# A minibinder for Bacillus group-specific protein

The starting design is a 65-residue minibinder that rests its second and third helices against group-specific protein from Bacillus. Every structure here is computed, and every statement about binding is inferred from those models, with nothing measured.

Target sequence: MNSYKLWLDGNEEFKHTELAETPSKAKYQFYKYLQDGIWETDFKTFLKYVRCRKVRRADITCMFGDKKQFERMCELRKIKFAYQGMKIEVCGQVGIIVGSTSGLNLQVSYYSDPWTSYNCHPYYETAYYDKKGNVVADYRKEIVTV

Starting design: LSAELLARLPGYSEEDIEGMSALAAARAIKQIKKEKGEDAELDDDDEELIAELVEELFERYLLPN

Backbone model:
Amino acid sequence: MNSYKLWLDGNEEFKHTELAETPSKAKYQFYKYLQDGIWETDFKTFLKYVRCRKVRRADITCMFGDKKQFERMCELRKIKFAYQGMKIEVCGQVGIIVGSTSGLNLQVSYYSDPWTSYNCHPYYETAYYDKKGNVVADYRKEIVTV
Amino acid sequence: LSAELLARLPGYSEEDIEGMSALAAARAIKQIKKEKGEDAELDDDDEELIAELVEELFERYLLPN
């Protein structure tokens, strides 16, 4: 699956992006998209004016490590509620889970340092947040009984 | 930052949204530089792709189903 940038000759400021396996498929998808009143002639004529460039594939998987390794880590660590992209706080720093290590630890990227992944133990000073912002697991606290 | 996105993510602050966006953008930039070379300049097409990947992150991974 590739990303393609498409536009009509002479109208380069209005570029469109399609995900497709080939340039030909991307062009056809763009043609179908334009049939909402933007393009009124046939496909053969459209092909004379369409321009298509393969964009380098930066896709969402570039953010995350191996999903299978992550899922196995979560199973072994008994944190099956965790997922890649989950909001987490580690030692007072907030970020997201981006993956796992072969050593059964998390890889976390913090808001304060988005360029780096940190190796974090799943239980050491961690708090896990669901998509509603609720804490679903909290390892930061010792329970103090009065 | 889209008001629609904020309304769909009631448990996330504007700071959370900005931080997650920065993370997504940073990762997308790293991938582009891995493909083009570490010293490559980002052009307008690269910046559009980064914005699309940030939106994809929110749609696929962060927004509730």

Binder helix 2 crosses the target strands carrying Ile96 and Ser109 and meets the loop from Tyr111 to Trp115. Helix 3 lies along target Ala58, Ile60, Met63 and Phe64. Each variant is compared with the parent sequence, the best design so far, and its substitutions carry forward only if it improves on that parent.

## Helices 2 and 3 and the loop before them

The first variant combines L23E and A28Q. Binder Leu23 sits against target Ile96, Ser109, Tyr111 and Pro114, while Ala28 has no consistent partner. The pair is predicted to be very harmful. The binder can no longer be placed reliably, so new contacts cannot be read. A charge on a largely nonpolar patch is a plausible cause, though A28Q may contribute.

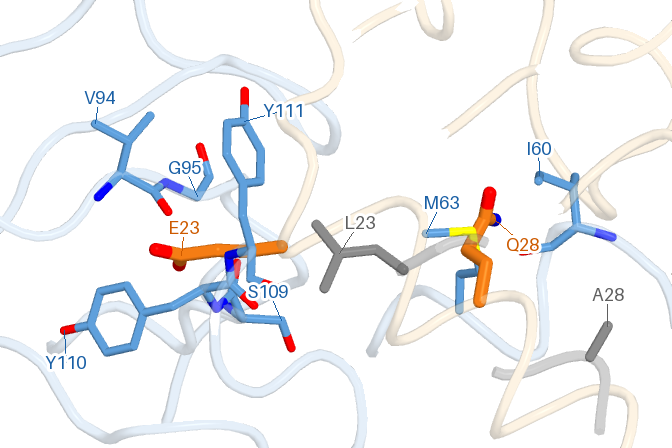
L23E and A28Q are overlaid on the parent's pose near target Met63, Ser109 and Tyr111, with old side chains gray, new ones orange and target residues blue. In every panel, a dashed line is a polar contact in that particular model; the discussion ignores those that don't recur across predictions.

E35N and L57I come next. Binder Glu35 only grazes target Arg56, whereas Leu57 lies on target Ile60, Met63 and Phe64. Predicted binding is essentially unchanged. Asn35 stays peripheral, and Ile57 keeps Met63 and Phe64 but loses Ile60, suggesting some tolerance for a similar aliphatic shape.

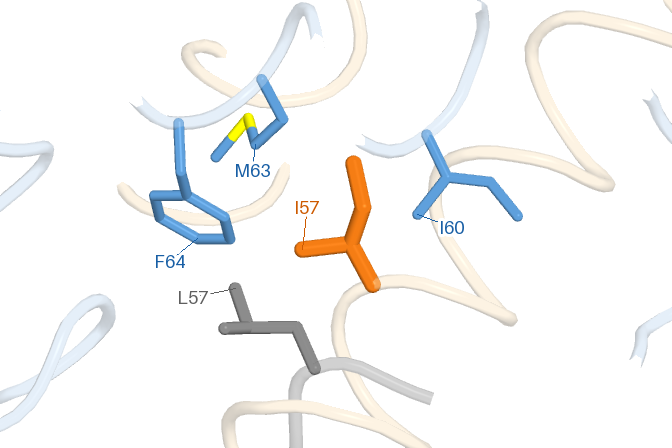
L57I is shown with target Ile60, Met63 and Phe64.

G11L and Y12D alter the binder loop, where Gly11 skims target Lys131 to Gly133 and Tyr12 leans on target Lys87 and Lys131. Together they are predicted to be harmless, with no gain. Neither new residue holds a contact, so the tyrosine's packing seems dispensable.

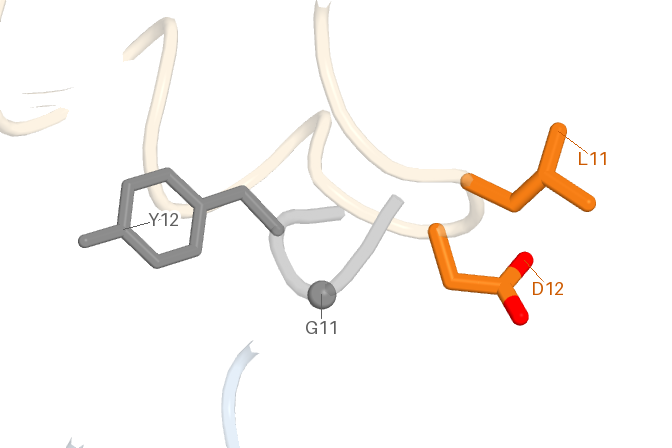
G11L and Y12D are shown with the parent overlaid on the variant's pose.

## In and around helix 2

L23I moves the branch point of the binder side chain facing target Ile96, Ser109, Tyr111 and Pro114. This substitution is predicted to boost binding greatly, and it enters the parent sequence. Ile23 keeps the same partners, so the contacts alone do not explain the size of the gain. Its shape may seat the helix better: binder Arg27 trades a hydrogen bond to target Ser109 for one to the Met63 backbone and now touches Val98.

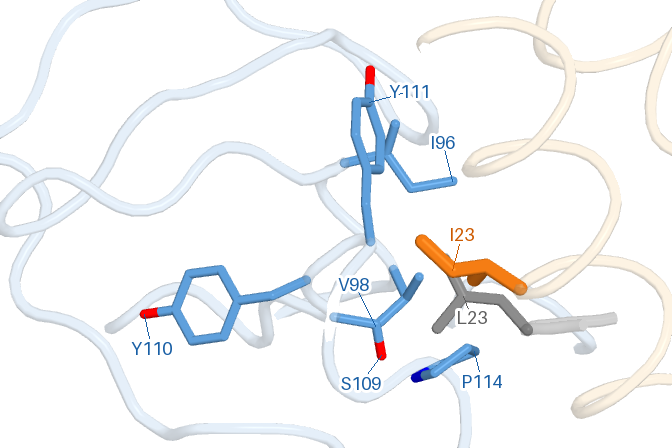
L23I is shown among target Ile96, Ser109, Tyr111 and Pro114.

I29V shortens a binder residue resting on target Trp115. The change is predicted to be neutral. Val29 still reaches the tryptophan, so the extra carbon of isoleucine apparently adds little.

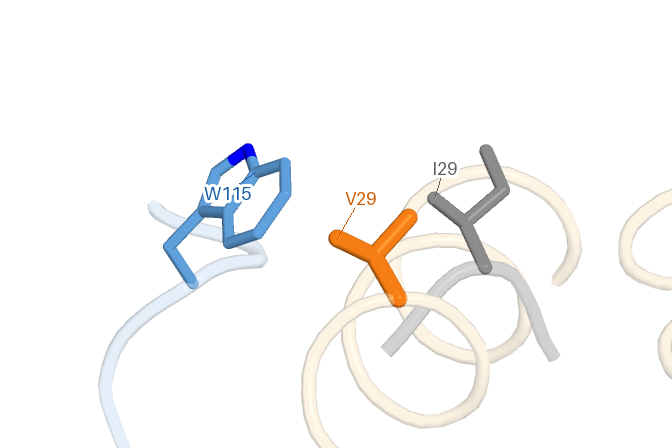
I29V is shown beside target Trp115.

Y12L replaces the binder ring lying against target Lys87 and Lys131. Binding is predicted to stay about level. Leu12 finds no lasting partner, again suggesting that this loop position contributes little.

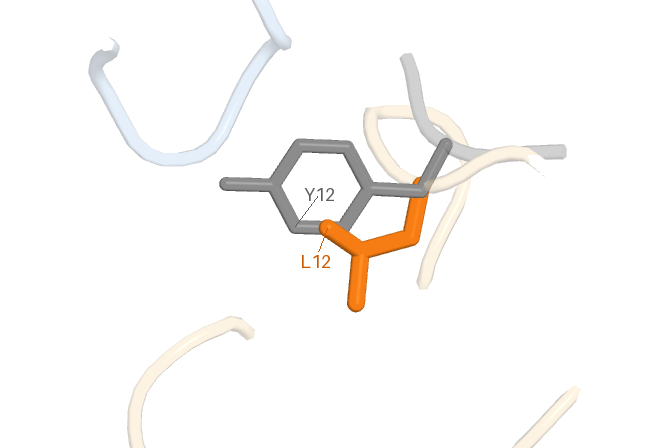
Y12L is shown with the parent overlaid on the variant's pose.

D16F is paired with R60Y. Binder Asp16 forms a salt bridge with target Lys87 and a hydrogen bond to Tyr111, and binder Arg60 touches target Thr61. The variant is predicted to diminish binding. Tyr60 retains Thr61, while Phe16 lies against target Lys87 and Ile96 without the polar bonds. Their loss is the likelier cause, although neither substitution is tested alone.

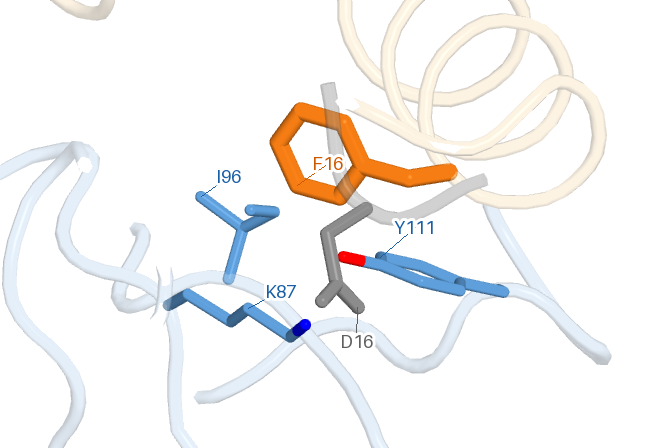
D16F is shown with target Lys87, Ile96 and Tyr111.

A24I and E35D change binder Ala24, which has no stable contact in this parent, and Glu35, which rests on target Arg56. The combination is predicted to be helpful, and both carry forward. Ile24 reaches target Ile60, Met63 and Phe64, while Asp35 loses contact. Filling space over this hydrophobic patch probably helps, but the gain belongs to the pair.

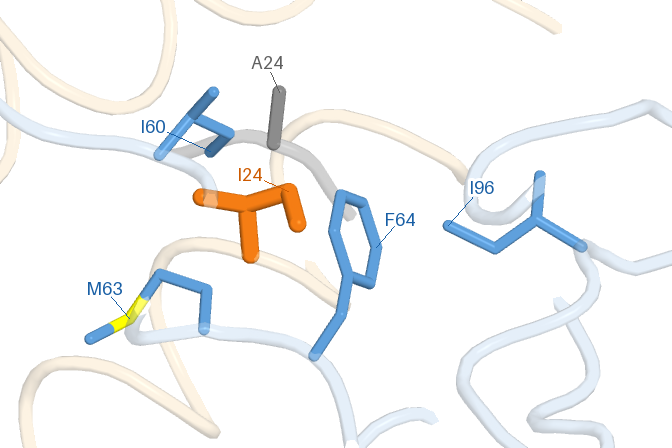
A24I is shown with target Ile60, Met63, Phe64 and Ile96.

R27Q replaces the binder arginine that hydrogen-bonds to the target Met63 backbone and lies against Val98. It is predicted to diminish binding sharply. Gln27 touches target Phe64 instead, and binder Ile24 loses target Ile60 and Met63. Arginine's long reach and hydrogen-bonding tip may hold this whole stretch of helix in place.

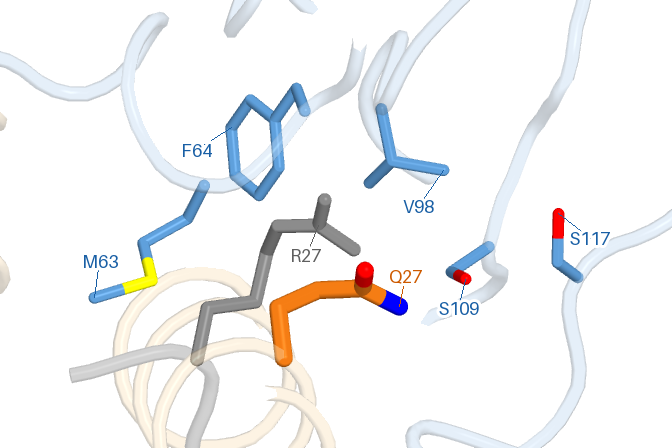
R27Q is shown with target Met63, Phe64 and Val98.

I23Y puts an aromatic ring where binder Ile23 nestles among target Ile96, Ser109, Tyr110, Tyr111 and Pro114. The substitution is predicted to be very harmful. Tyr23 extends to target Phe64 and Val98 and bonds to the Met63 backbone, while binder Arg27 loses its own bond there. Binder Met20 and Ile24 also lose packing, so the ring appears too large to fit without disturbing its neighbours.

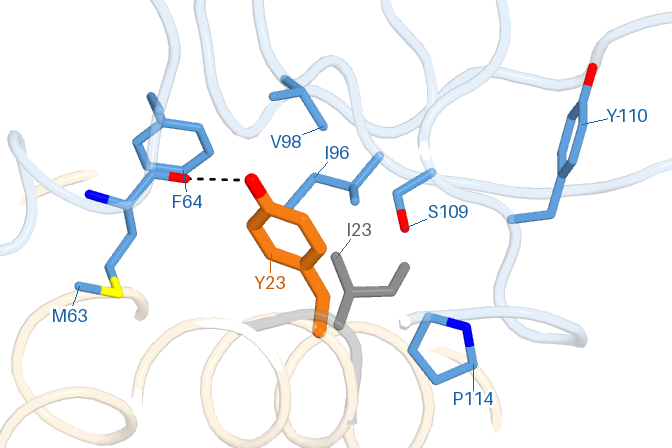
I23Y is shown with target Met63, Phe64, Ile96, Val98 and Ser109.

## Helix 3 near target Ile60

L57W enlarges a binder residue that now touches only target Ile60. The variant is predicted to weaken binding. Trp57 adds target Phe64, Gln84 and Gly85, but binder Tyr61 loses Phe64 and binder Glu56 loses its hydrogen bond to the Ile60 backbone. The indole may gain its contacts at the expense of more useful ones.

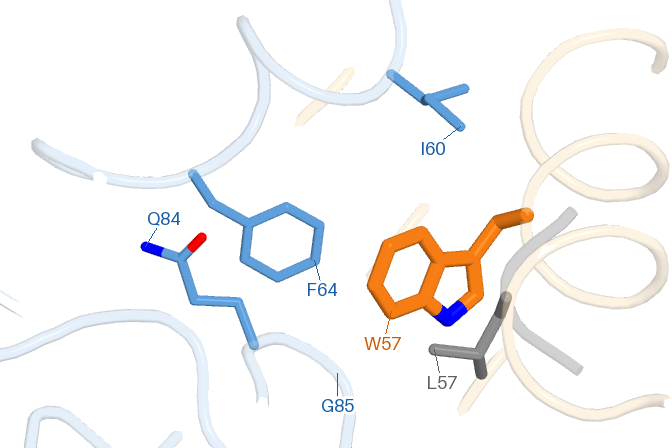
L57W is shown with target Ile60, Phe64, Gln84 and Gly85.

R60E reverses the charge of binder Arg60, which only brushes target Asp59, Ile60 and Thr61. Predicted to be helpful, it joins the parent sequence. Glu60 has no persistent partner, although binder Ala28 gains target Met63 and binder Tyr61 bonds to the target Gln84 backbone. The contacts offer no direct explanation.

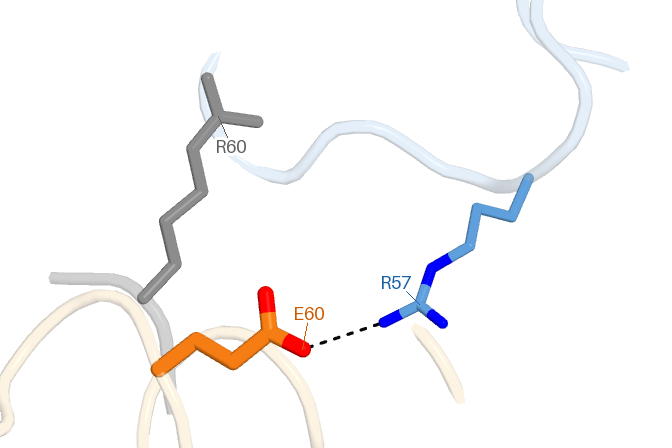
R60E is shown near target Arg57, with the parent overlaid on the variant's pose.

L57F and E60R change binder Leu57, on target Ile60, and the unengaged Glu60. Overall the pair is predicted to be harmless but no better, so Leu57 and Glu60 stay. Phe57 touches target Ile60, Phe64 and Gly85, while Arg60 remains free. Phenylalanine might offset the return of arginine, but it is not tested separately.

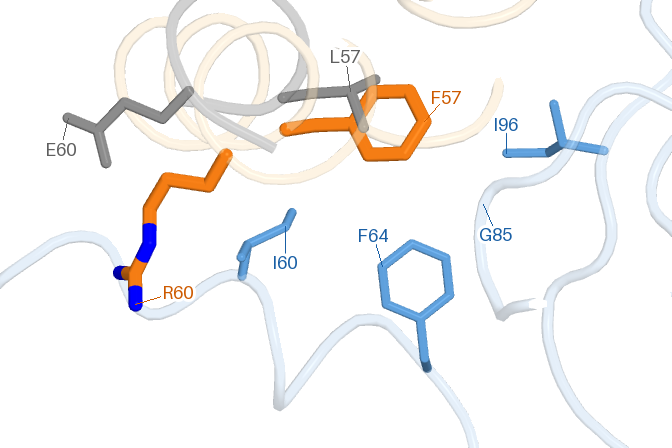
L57F and E60R are shown near target Ile60, Phe64 and Gly85, with the parent overlaid on the variant's pose.

## The target loop around Arg57

Q31F comes with D35E. Binder Gln31 touches target Leu19, and Asp35 sits near the like charge of target Glu21. This variant is predicted to boost binding and becomes the parent sequence. Phe31 covers target Arg57, Ala58, Cys62 and Met63. Binder Glu35 and Asp46 form salt bridges with Arg57, and binder Glu56 pairs with target Arg56. Ring packing and charge pairing may both contribute.

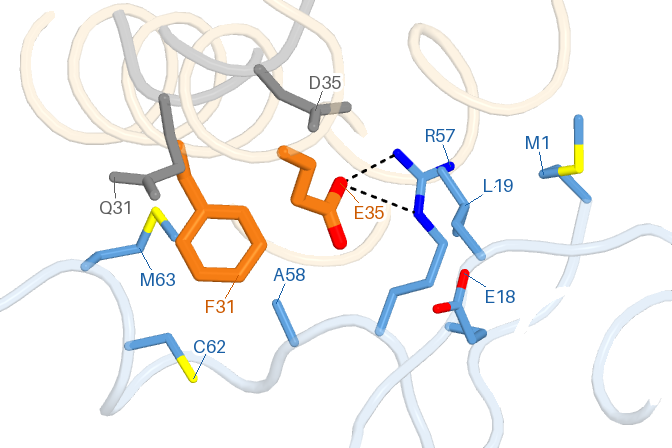
Q31F and D35E are shown with target Leu19, Arg57, Ala58, Cys62 and Met63.

F31P takes that ring away from target Arg57, Ala58, Cys62 and Met63. The effect is predicted to be harmful. Pro31 touches only target Leu19, and the salt bridges to Arg57 disappear even though binder Glu35 and Asp46 remain. Phe31 may help position the arginine, and proline may also distort the helix.

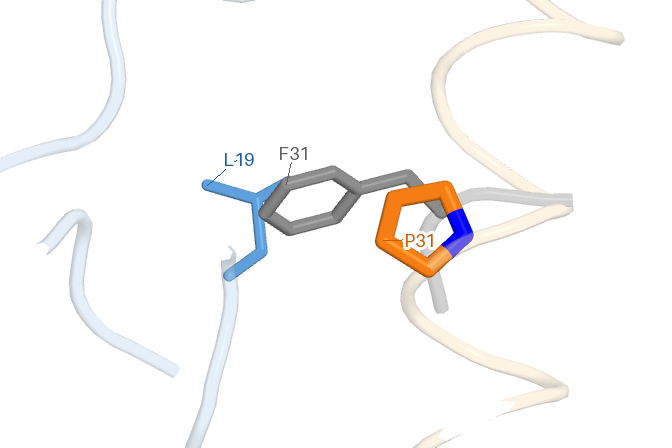
F31P is shown near target Leu19, with the parent overlaid on the variant's pose.

A22L and E56Y are tested together. Binder Ala22 touches target Pro114, while Glu56 pairs with target Arg56, lies against Asp59 and Ile60, and bonds to the Ile60 backbone. Binding is predicted to diminish. Leu22 keeps Pro114, and Tyr56 meets target Met1 and Ile60 without the polar bonds, whose loss is the more apparent cost.

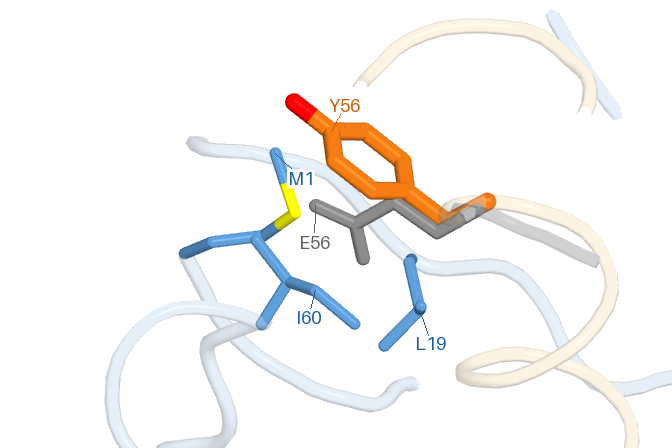
E56Y is shown near target Met1, Leu19 and Ile60, with the parent overlaid on the variant's pose.

K30E and E56R reverse the charges of binder Lys30, which lies on target Trp115 and bonds to its backbone, and Glu56, the partner of target Arg56. The pair is predicted to diminish binding severely. Glu30 keeps the packing but not the bond, and the new arginine turns to target Ala58. Positive charge near target Arg56 and Arg57 is plausibly unfavourable, though either substitution could dominate.

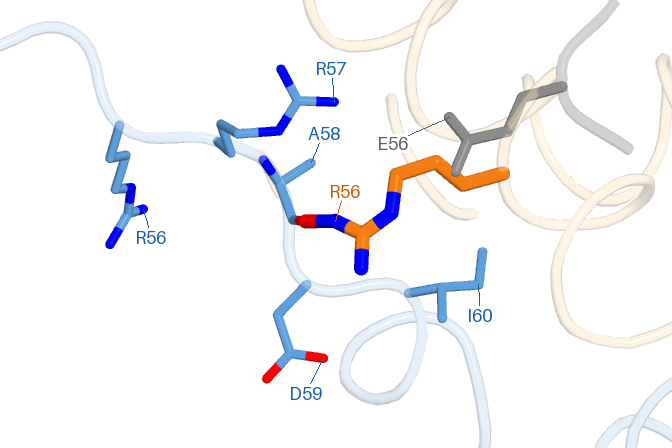
E56R is shown with the target segment from Arg56 to Ile60.

## The surface around target Tyr111

D16Q and L62E replace binder Asp16, bonded to target Lys87 and Tyr111, and Leu62, in glancing contact with target Tyr83, Gly85 and Lys131. The variant is predicted to be harmful. Gln16 merely rests on Tyr111, and Glu62 has no regular partner. As with D16F, the lost carboxylate interactions are a likely but unisolated cause.

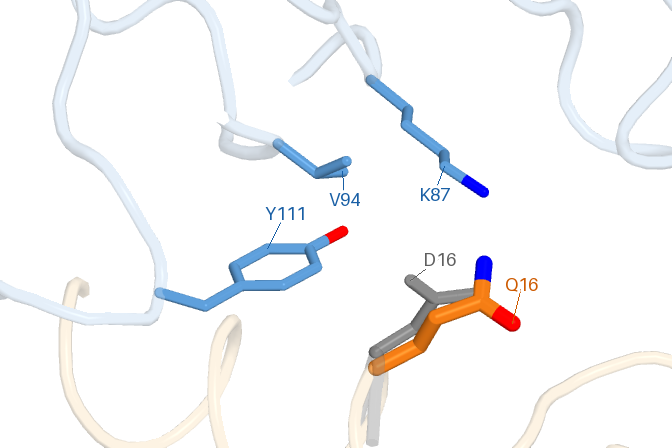
D16Q is shown with target Lys87, Val94 and Tyr111.

I23E and D45L alter binder Ile23, set between target Ile96 and Pro114, and Asp45, which bonds to the target Met1 backbone. Together they are predicted to diminish binding. Glu23 hydrogen-bonds to target Ser109 and the Tyr111 backbone, while Leu45 touches target Ser3 and Leu19. Those bonds may not repay the cost of burying a charge, consistent with the L23E variant, though both carry another substitution.

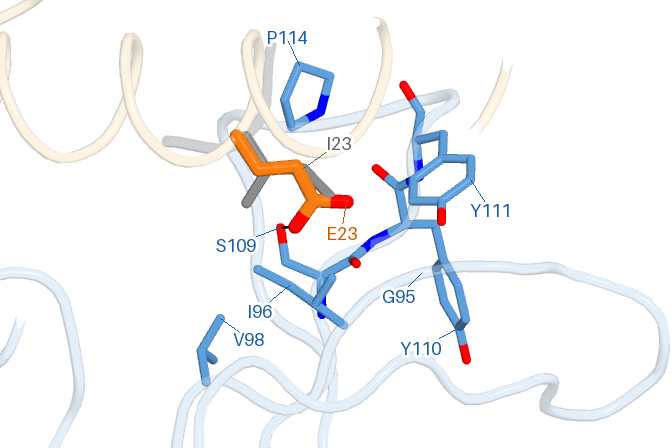
I23E is shown with target Ile96, Ser109, Tyr111 and Pro114.

## The whole interface

The best design is the parent sequence established by Q31F and D35E. It differs from the start by L23I, A24I, Q31F and R60E, with position 35 back at glutamate. It is predicted to bind far better than the starting design, and its interface is modelled with confidence.

Final design: LSAELLARLPGYSEEDIEGMSAIIAARAIKFIKKEKGEDAELDDDDEELIAELVEELFEEYLLPN

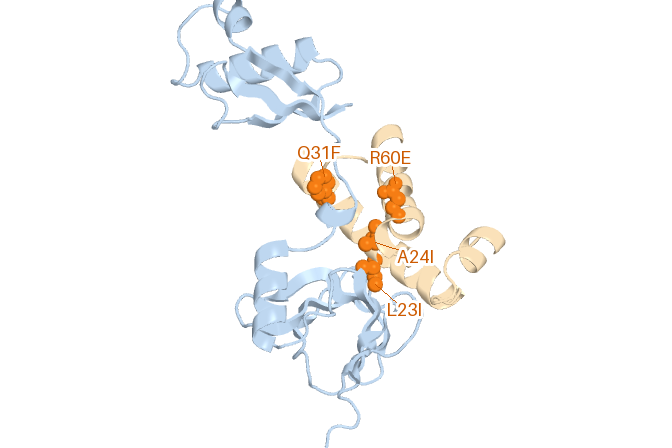
The final complex shows the target in pale blue and the binder in pale orange, with side chains that differ from the start as orange spheres.

The predictions favour a closely fitted hydrophobic face on binder helix 2. Isoleucine at 23, against target Ile96 and Pro114, has the clearest support. Ile24 over target Ile60, Met63 and Phe64, and Phe31 beside target Arg57, extend that face, though each arrives as part of a pair.

Around it, the models favour binder Arg27 reaching the target Met63 backbone. Paired variants also point to Asp16 facing target Lys87 and Tyr111, Glu56 facing target Arg56, and possibly Lys30 at target Trp115 and Glu35 at target Arg57. Binder Glu60 is preferred for unclear reasons, and position 57 suits a moderately sized hydrophobic residue. Position 12 is permissive, and 29 accepts valine.

The predictions argue against tyrosine or glutamate at binder position 23, glutamine at 27, proline at 31, tryptophan at 57, and giving up the acids at 16 and 56. They do not favour a larger side chain merely because it touches more of the target, especially when its neighbours lose their hold.